The surface to be covered on this target is an exposed edge of β-strand near the end of the chain, together with the loop that follows it, a short helix near the start of the chain, and the flexible residues leading into that helix. It is a mixed surface: arginines give it positive charge, aromatic rings give it greasy patches, and the strand offers backbone groups for hydrogen bonds. The target is the energy transducer TonB from Pseudomonadota, possibly one domain of it; TonB passes energy from the inner membrane to transporters in the outer membrane. Every structure and outcome below is computed, scored at the modelled binding interface, and none has been measured.

The target sequence: MRWLRQPNGDDYVRFYPQRAMERDQEGSATVECIVDANGRLSCTIISEDPPGWGFGEATLRIARQFQVAPQTSDGRPTQGGRIRRTIRWQLQ

The binder is a nanobody, and it starts as: EVQLVESGGGLVQPGGSLRLSCAASGRTSSLSTMAWFRQAPGQEREFVAGISVSRGGTLYADSVRGRFTNSRDNSKNTLYLQMNSLRAEDTAVYYCAAAGYGYLAIDDDADLYDYWGQGTLVTVSS

This is the structural model for those sequences.
């Protein structure tokens, strides 16, 4: 995907669920997104593992940091495109 | 700076196995995630597998789960990808990638990885 804007490392720190960070909990989430007219991602949570720690919401917040270029590399519009994203949230 | 060097690509028959290696050198203590991506002709780069440097947690693309195993030898700073039950659609150039410290995720988006190797070609053909 061609990105005009994307998250940075600080965003992953800011959005790591607070209770999960305090409890040394890692986890993953999958979201499915549609590219809107402004190149932003409008997403829904498909899965969380484990549930109940906020990883789905964290992944939605990361997805909001993206802005997609208006055309694909072969020149087609990106609005309405579907993107599935999976993030495994890890601690160091 | 971090340098990544892949090896182990080659020609293999469908159903066969191959093991890729990625040797990391330089400021490797700054890495949080290492991953494999692949790119077939005419396709965008696709996430294959990722691993946490410090904790060893893994993430796999659905297309390879159960067939590929990502692992790391901390003593050698080397990432491995064991590929079993290979199929023609696995044919691609495989790239090793890495993301820096403070990156609290294994993310399947290639653009979030700071360091890349030059790639190693895997061809699955009769």

Residues are numbered sequentially along each chain as shown, not by an antibody scheme. In the starting model, the binder's long CDR3 does most of the work. I106 and D108 pair through their backbones with R88 and T86 of the target strand, L104 does the same with Q90, and D107 and D108 form salt bridges with the target's R85. From CDR2, R55 reaches the target's acidic D24 and E26. Each round makes two edits on the running best. Try to guess each outcome before reading it.

Round 1 is G57P+L104M. G57, in CDR2, sits close to the target's R88 with little real contact. L104, in CDR3, rests against V13, Y16 and Q92 and shares a backbone hydrogen bond with Q90. Grafting G57P+L104M onto the running best is predicted to loosen its grip on the target badly. The model finds no reliable placement for either new residue, so there are no new contacts to read. Proline's rigidity may be part of the problem, but the pair is not separated. The starting design stays.

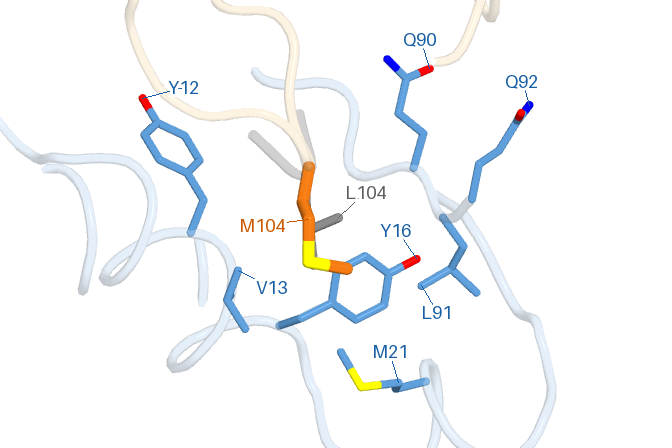
Close-up of L104M near Y12, V13, Y16 and Q90 of the target, with the old side chain in gray, the new one in orange and the target's residues in blue. In every panel, a dashed line is a polar contact in that particular model; some don't hold up in repeat predictions, and the text doesn't count them.

Round 2 is D108S+L112E, both in CDR3. D108 has a salt bridge with R85, and both its backbone and its side chain hydrogen-bond to the backbone of T86. L112 lies against Q6 and P7. Of the two, the running best and the D108S+L112E variant, the better predicted binder is the variant. S108 keeps both hydrogen bonds to T86 but gives up the salt bridge, while E112 forms a new one with R85. A likely reading is that the acid at 112 takes over the pairing with R85. Both edits are carried forward.

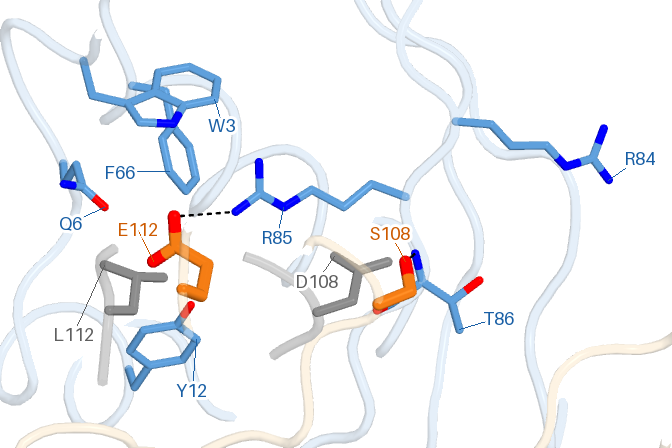
Close-up of D108S and L112E, with W3, Q6, R85 and T86 among the target residues drawn.

Round 3 is S52G+L104R. S52, in CDR2, hydrogen-bonds to Q90 and lies against it. L104 now touches Y12 and V13 and keeps its backbone bond with Q90. Adding S52G+L104R to the binder should make binding tighter, by prediction. Yet the contacts thin out: G52 hardly meets Q90, and R104 keeps Y12 and a backbone hydrogen bond to Q90 but loses V13. The contacts do not explain the gain. Both edits are carried forward.

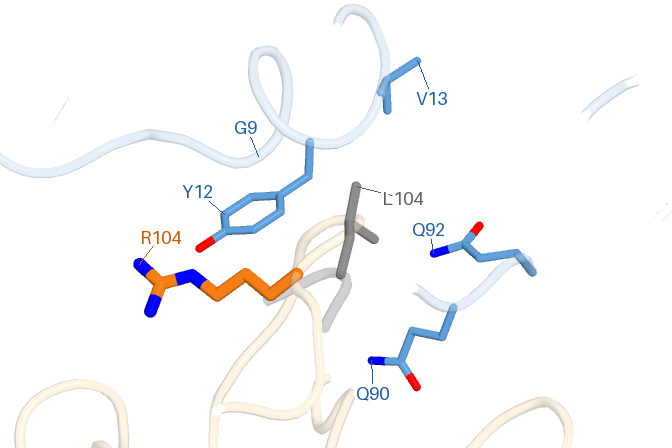
Close-up of L104R, with Y12, V13, Q90 and Q92 of the target.

Round 4 is S108L+D111A. S108 holds T86 through the two hydrogen bonds described above. D111, also in CDR3, hydrogen-bonds to W3 and to the backbone of M1, and lies against W3. The predicted verdict on S108L+D111A is much reduced binding. L108 still touches T86 but has neither hydrogen bond, A111 has only slight contact with W3 and Q6, and E112 loses its salt bridge with R85. The probable cause is lost polarity, since neither new side chain can hydrogen-bond. The running best stands.

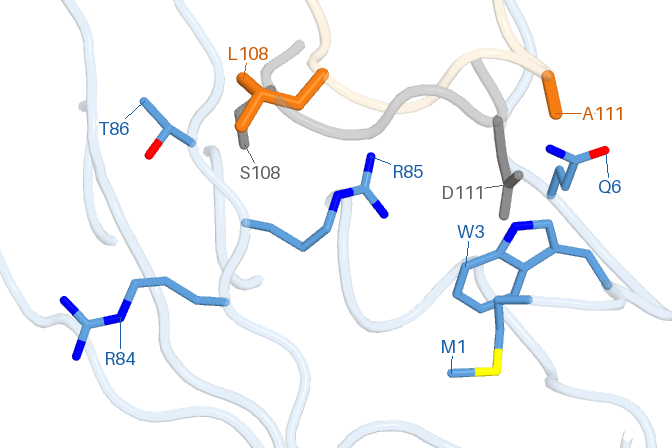
Close-up of S108L and D111A, with M1, W3, R85 and T86 among the target residues drawn.

Round 5 is T58W+S108W. T58, in CDR2, uses its backbone to hydrogen-bond to R88, and S108 is still bonded to T86. The T58W+S108W variant's predicted grip on the target is far looser than before. W58 loses the bond to R88, and W108 keeps only side-by-side contact with T86. Tryptophan is much bulkier than either residue it replaces, which may be what disturbs these bonds. The running best stands.

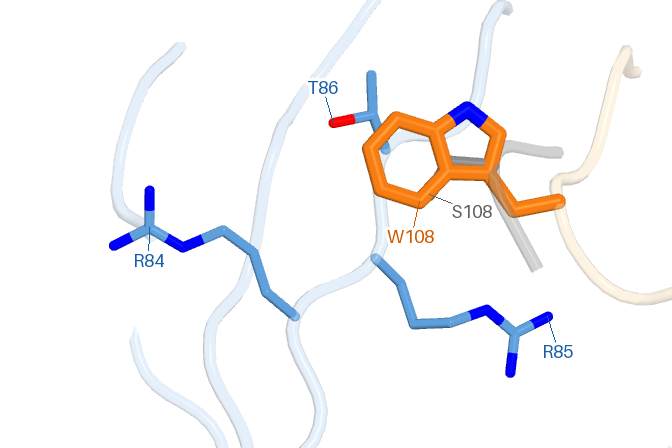
Close-up of S108W, with R84, R85 and T86 of the target.

Round 6 is I106M+D111N. I106, at the center of CDR3, pairs backbone to backbone with R88 and lies against it; D111 has its bonds to W3 and M1. Grafting I106M+D111N onto the running best is predicted to loosen its grip on the target greatly. M106 keeps everything I106 had. N111 keeps the M1 bond and touches W3, but no longer hydrogen-bonds to it. That loss is the plainest clue, though it looks small beside the size of the drop. The running best stands.

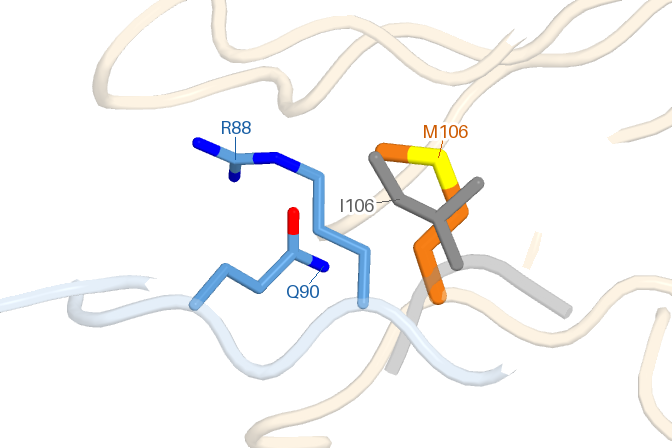
Close-up of I106M, with R88 and Q90 of the target.

Round 7 is I106V+D109P. I106 has the same role as before, and D109 pairs its negative charge with R85. Of the two, the running best and the I106V+D109P variant, the better predicted binder is the running best, by a wide margin. The variant has no trustworthy pose, so its contacts cannot be compared. Proline at 109 carries no charge to offer R85, which probably hurts, but the valine may contribute too. The running best stands.

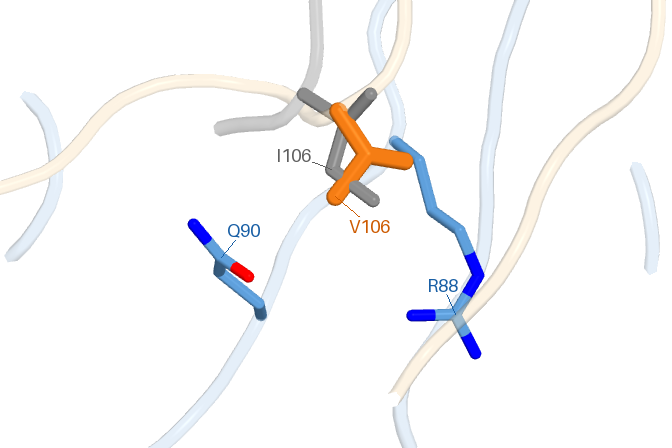
Close-up of I106V, with the variant laid onto the earlier design's pose beside R88 and Q90 of the target.

Round 8 is R104N+E112N. R104 touches Y12 and has a backbone hydrogen bond to Q90. E112 has its salt bridge with R85 and also lies against F66. Adding R104N+E112N to the binder should make binding much weaker, by prediction. N104 keeps Y12 and even gains a side-chain hydrogen bond to the backbone of Q90, whereas N112 is left with only glancing contacts. Neutral asparagine cannot replace the acid's salt bridge with R85, a likely reason for the loss. The running best stands.

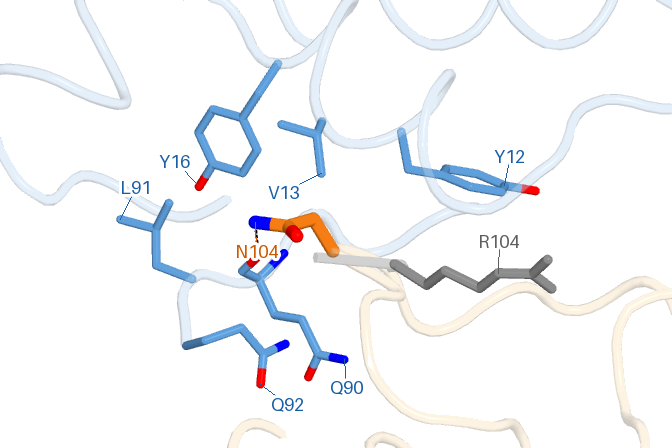
Close-up of R104N, with the old binder laid onto the new pose near Y12, V13, Q90 and Q92 of the target.

Round 9 is S32T+G57V. S32, in CDR1, only grazes Q90, and G57 only grazes E26 and R88. The predicted verdict on S32T+G57V is much reduced binding. Both new residues still make only fleeting contact, and the one listed loss is R55's contact with Q92. Nothing here accounts for so large a drop. The running best stands.

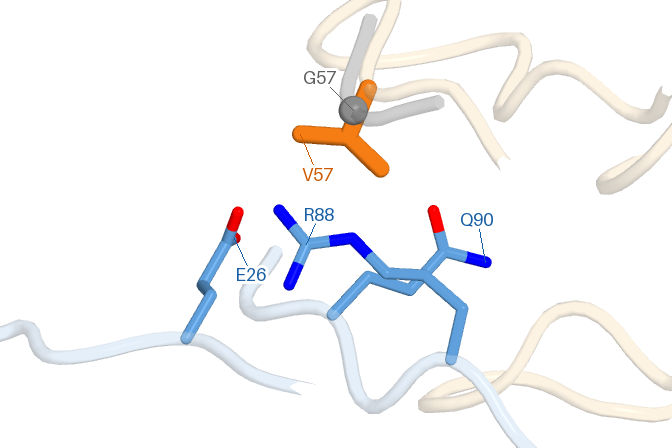
Close-up of G57V, with E26, R88 and Q90 of the target.

Round 10 is T33E+S108A. T33, in CDR1, hydrogen-bonds to Q90, and S108 holds T86 through both backbone and side chain. The T33E+S108A variant's predicted grip on the target is far looser than before. E33 loses its hydrogen bond, and A108 keeps the backbone pairing but not the side-chain bond. Alanine has no hydroxyl to make that bond, which may account for part of the loss. The running best stands.

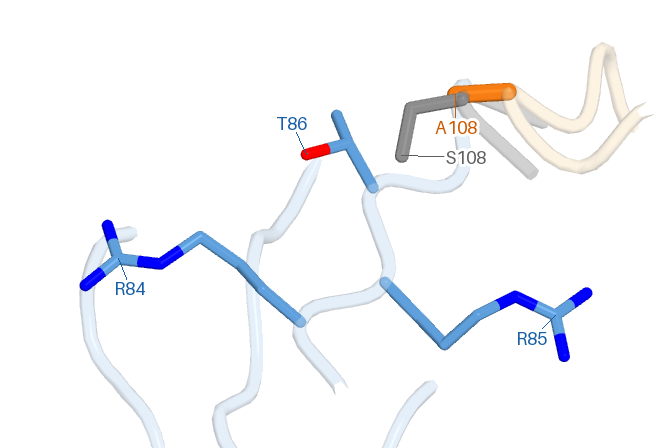
Close-up of S108A, with R84, R85 and T86 of the target.

Round 11 is T58L+L59Y, in CDR2. T58 has its backbone bond to R88, and L59 lies against T86 and R88. Grafting T58L+L59Y onto the running best is predicted to loosen its grip on the target. This is puzzling, because L58 keeps the backbone bond and Y59 keeps both neighbors while adding S28. The contacts do not reveal the cost. The running best stands.

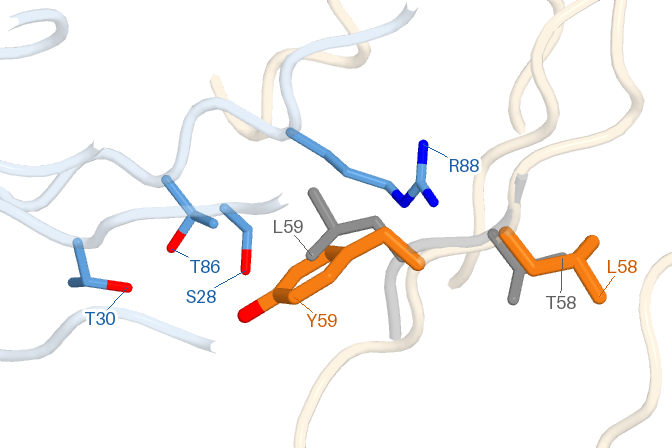
Close-up of L59Y and T58L, with S28, T30, T86 and R88 of the target.

Round 12 is A99R+Y103I, in CDR3. A99 has no lasting contact with the target, while Y103 lies against V13 and Q92. Of the two, the running best and the A99R+Y103I variant, the better predicted binder is the variant. R99 only brushes Y12, while I103 settles against N8 and Y12. Isoleucine's greasy side chain plausibly suits the aromatic face of Y12, though the arginine may also help. Both edits are carried forward.

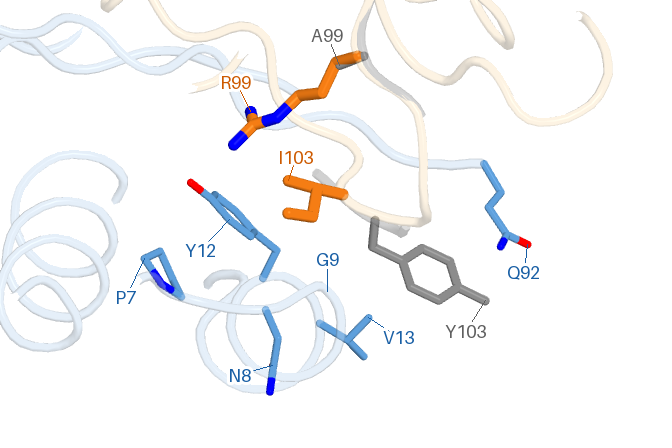
Close-up of Y103I and A99R, with N8, Y12, V13 and Q92 among the target residues drawn.

Round 13 is G52S+E112L. G52 now has a backbone hydrogen bond to Q90. E112 hydrogen-bonds to Q6, lies against F66 and pairs with R85. Adding G52S+E112L to the binder should make binding much weaker, by prediction. S52 still hydrogen-bonds to Q90. L112 keeps F66 and gains W3, but loses both Q6 and R85. Leucine has no charge to pair with R85, the likeliest reason for the drop. The running best stands.

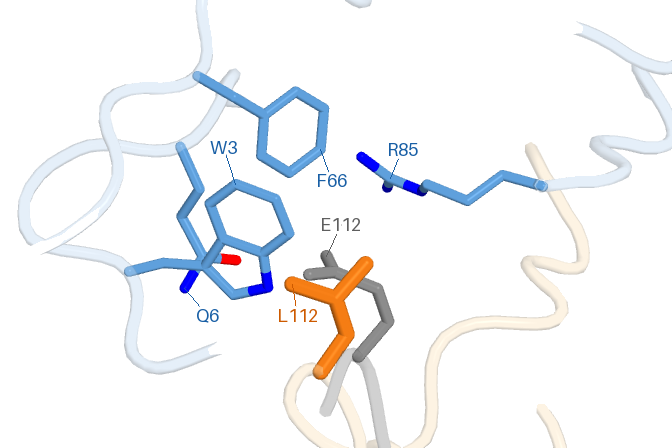
Close-up of E112L, with W3, Q6, F66 and R85 of the target.

Round 14 is G52S+R104L. G52 has the same backbone bond, and R104 pairs backbone to backbone with Q90 and lies against Q92. The predicted verdict on G52S+R104L is unchanged binding. S52 hydrogen-bonds to Q90, and L104 keeps the pairing and the contact with Q92. With the shared backbone bond intact, the side chain at 104 may matter less here. The running best stands.

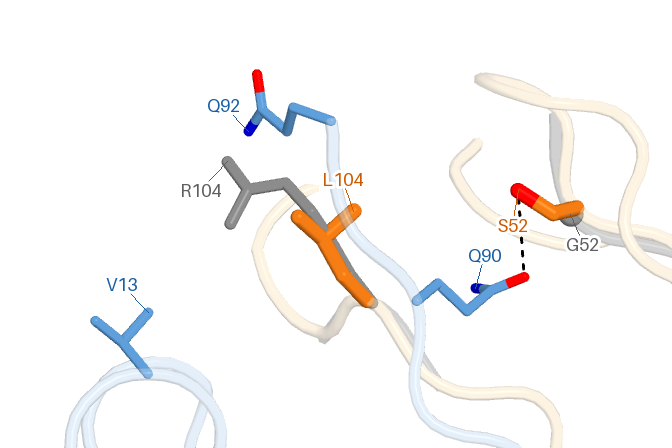
Close-up of R104L and G52S, with V13, Q90 and Q92 of the target.

Round 15 is R55L+I106E. R55 has a salt bridge with D24, a side-chain hydrogen bond to the backbone of Q92, and contact with L91 and Q92. I106 pairs with R88 and lies against R88 and Q90. The R55L+I106E variant's predicted grip on the target is far looser than before. No dependable pose emerges from which to read new contacts. Leucine cannot form the salt bridge with D24, a likely part of the loss. The running best stands.

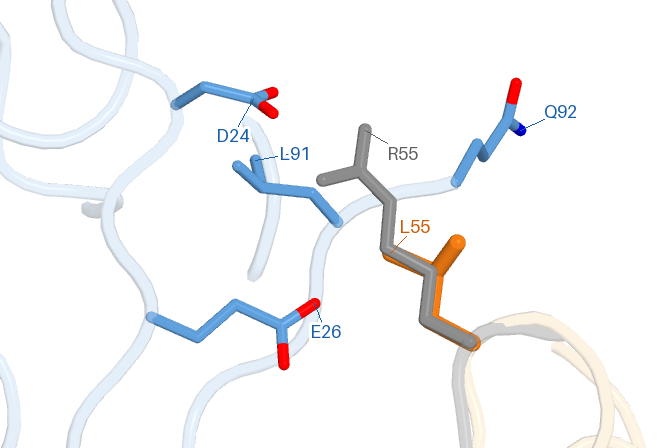
Close-up of R55L, with the variant laid onto the earlier design's pose beside D24, E26, L91 and Q92 of the target.

Round 16 is R104G+D107Y. R104 has the contacts seen in round 14, and D107 forms a salt bridge with R85. Grafting R104G+D107Y onto the running best is predicted to loosen its grip on the target severely. Again the model gives no pose worth interpreting. Tyrosine lacks the negative charge that D107 offers R85, which probably matters, though the glycine cannot be cleared. The running best stands.

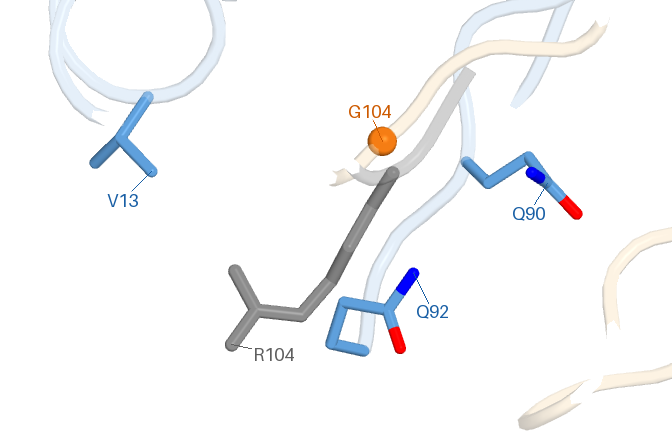
Close-up of R104G, with V13, Q90 and Q92 of the target.

Round 17 is R99L+R104L. R99 only brushes Y12, and R104 is still paired with Q90. Of the two, the running best and the R99L+R104L variant, the better predicted binder is the running best, by a wide margin. L99 loses touch with the target, while L104 keeps its pairing and gains V13 and Y16. Elsewhere, G52 loses its bond to Q90 and D111 its bond to M1. Since R104L was harmless alongside G52S, suspicion falls on R99L, but the contacts do not settle it. The running best stands.

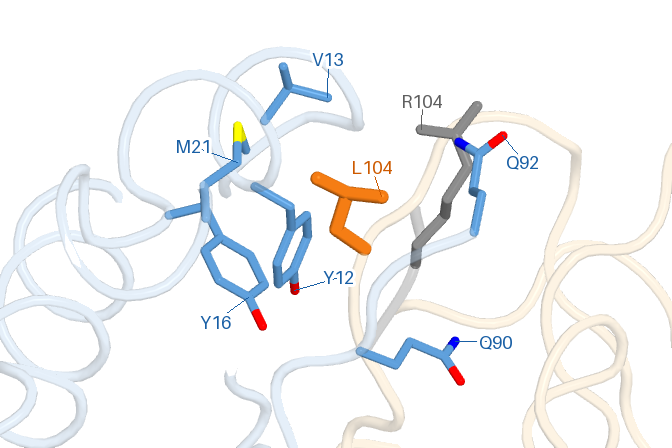
Close-up of R104L, with Y12, V13, Y16 and Q90 among the target residues drawn.

Round 18 is S32N+D109A. S32 grazes Q90, and D109 has its salt bridge with R85. Adding S32N+D109A to the binder should make binding weaker, by prediction. N32 grazes Q90 just as S32 did, while A109 has only a trace of contact with R85. The lost negative charge at 109 is the natural suspect. The running best stands.

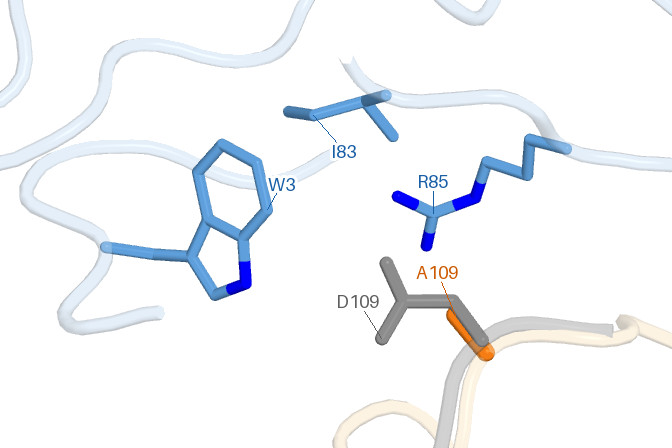
Close-up of D109A, with W3, I83 and R85 of the target.

The overall best is therefore the design reached in round 12, carrying S52G, A99R, Y103I, L104R, D108S and L112E, and it is predicted to bind far better than the start: EVQLVESGGGLVQPGGSLRLSCAASGRTSSLSTMAWFRQAPGQEREFVAGIGVSRGGTLYADSVRGRFTNSRDNSKNTLYLQMNSLRAEDTAVYYCAARGYGIRAIDSDADEYDYWGQGTLVTVSS

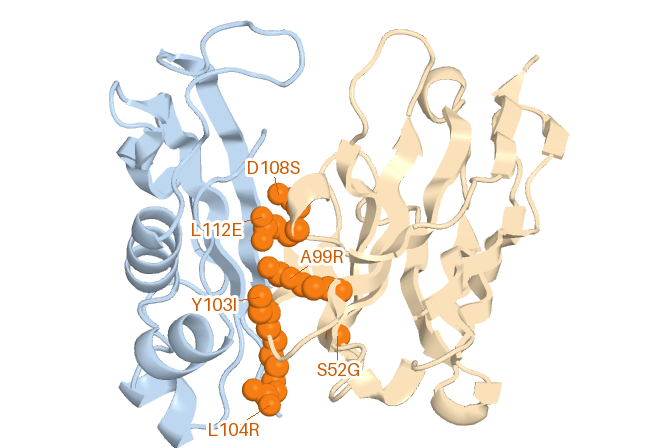
The whole final complex, with the target in pale blue, the binder in pale orange, and the side chains that differ from the start as orange spheres.

What does this target want from a binder? The predictions favor, above all, acids around the target's R85. D107, D109 and E112 all pair with it in the final model, and every edit that removes one of them is predicted to weaken binding, though always with a partner edit. Position 108 favors a small polar residue: serine holds T86 by backbone and side chain, and leucine, tryptophan and alanine all came in losing pairs. D111 is best kept acidic near W3 and M1, and R55 best kept basic for D24.

Position 106 pairs with R88 through its backbone. Isoleucine is the safe choice there, but the evidence is soft, because methionine kept the same contacts and still came in a losing pair. Position 104 seems more tolerant, with arginine and leucine about equal when G52S comes along. Isoleucine at 103 suits the patch around N8 and Y12, on the evidence of one paired round.

The things to avoid are neutral or greasy replacements for the acids facing R85, bulk at 108, and casual changes at G57, T58 and L59, where edits came in losing pairs even when the contacts looked intact. Because edits always came in pairs, the individual lessons are best treated as strong hints, and testing each edit alone would sharpen them.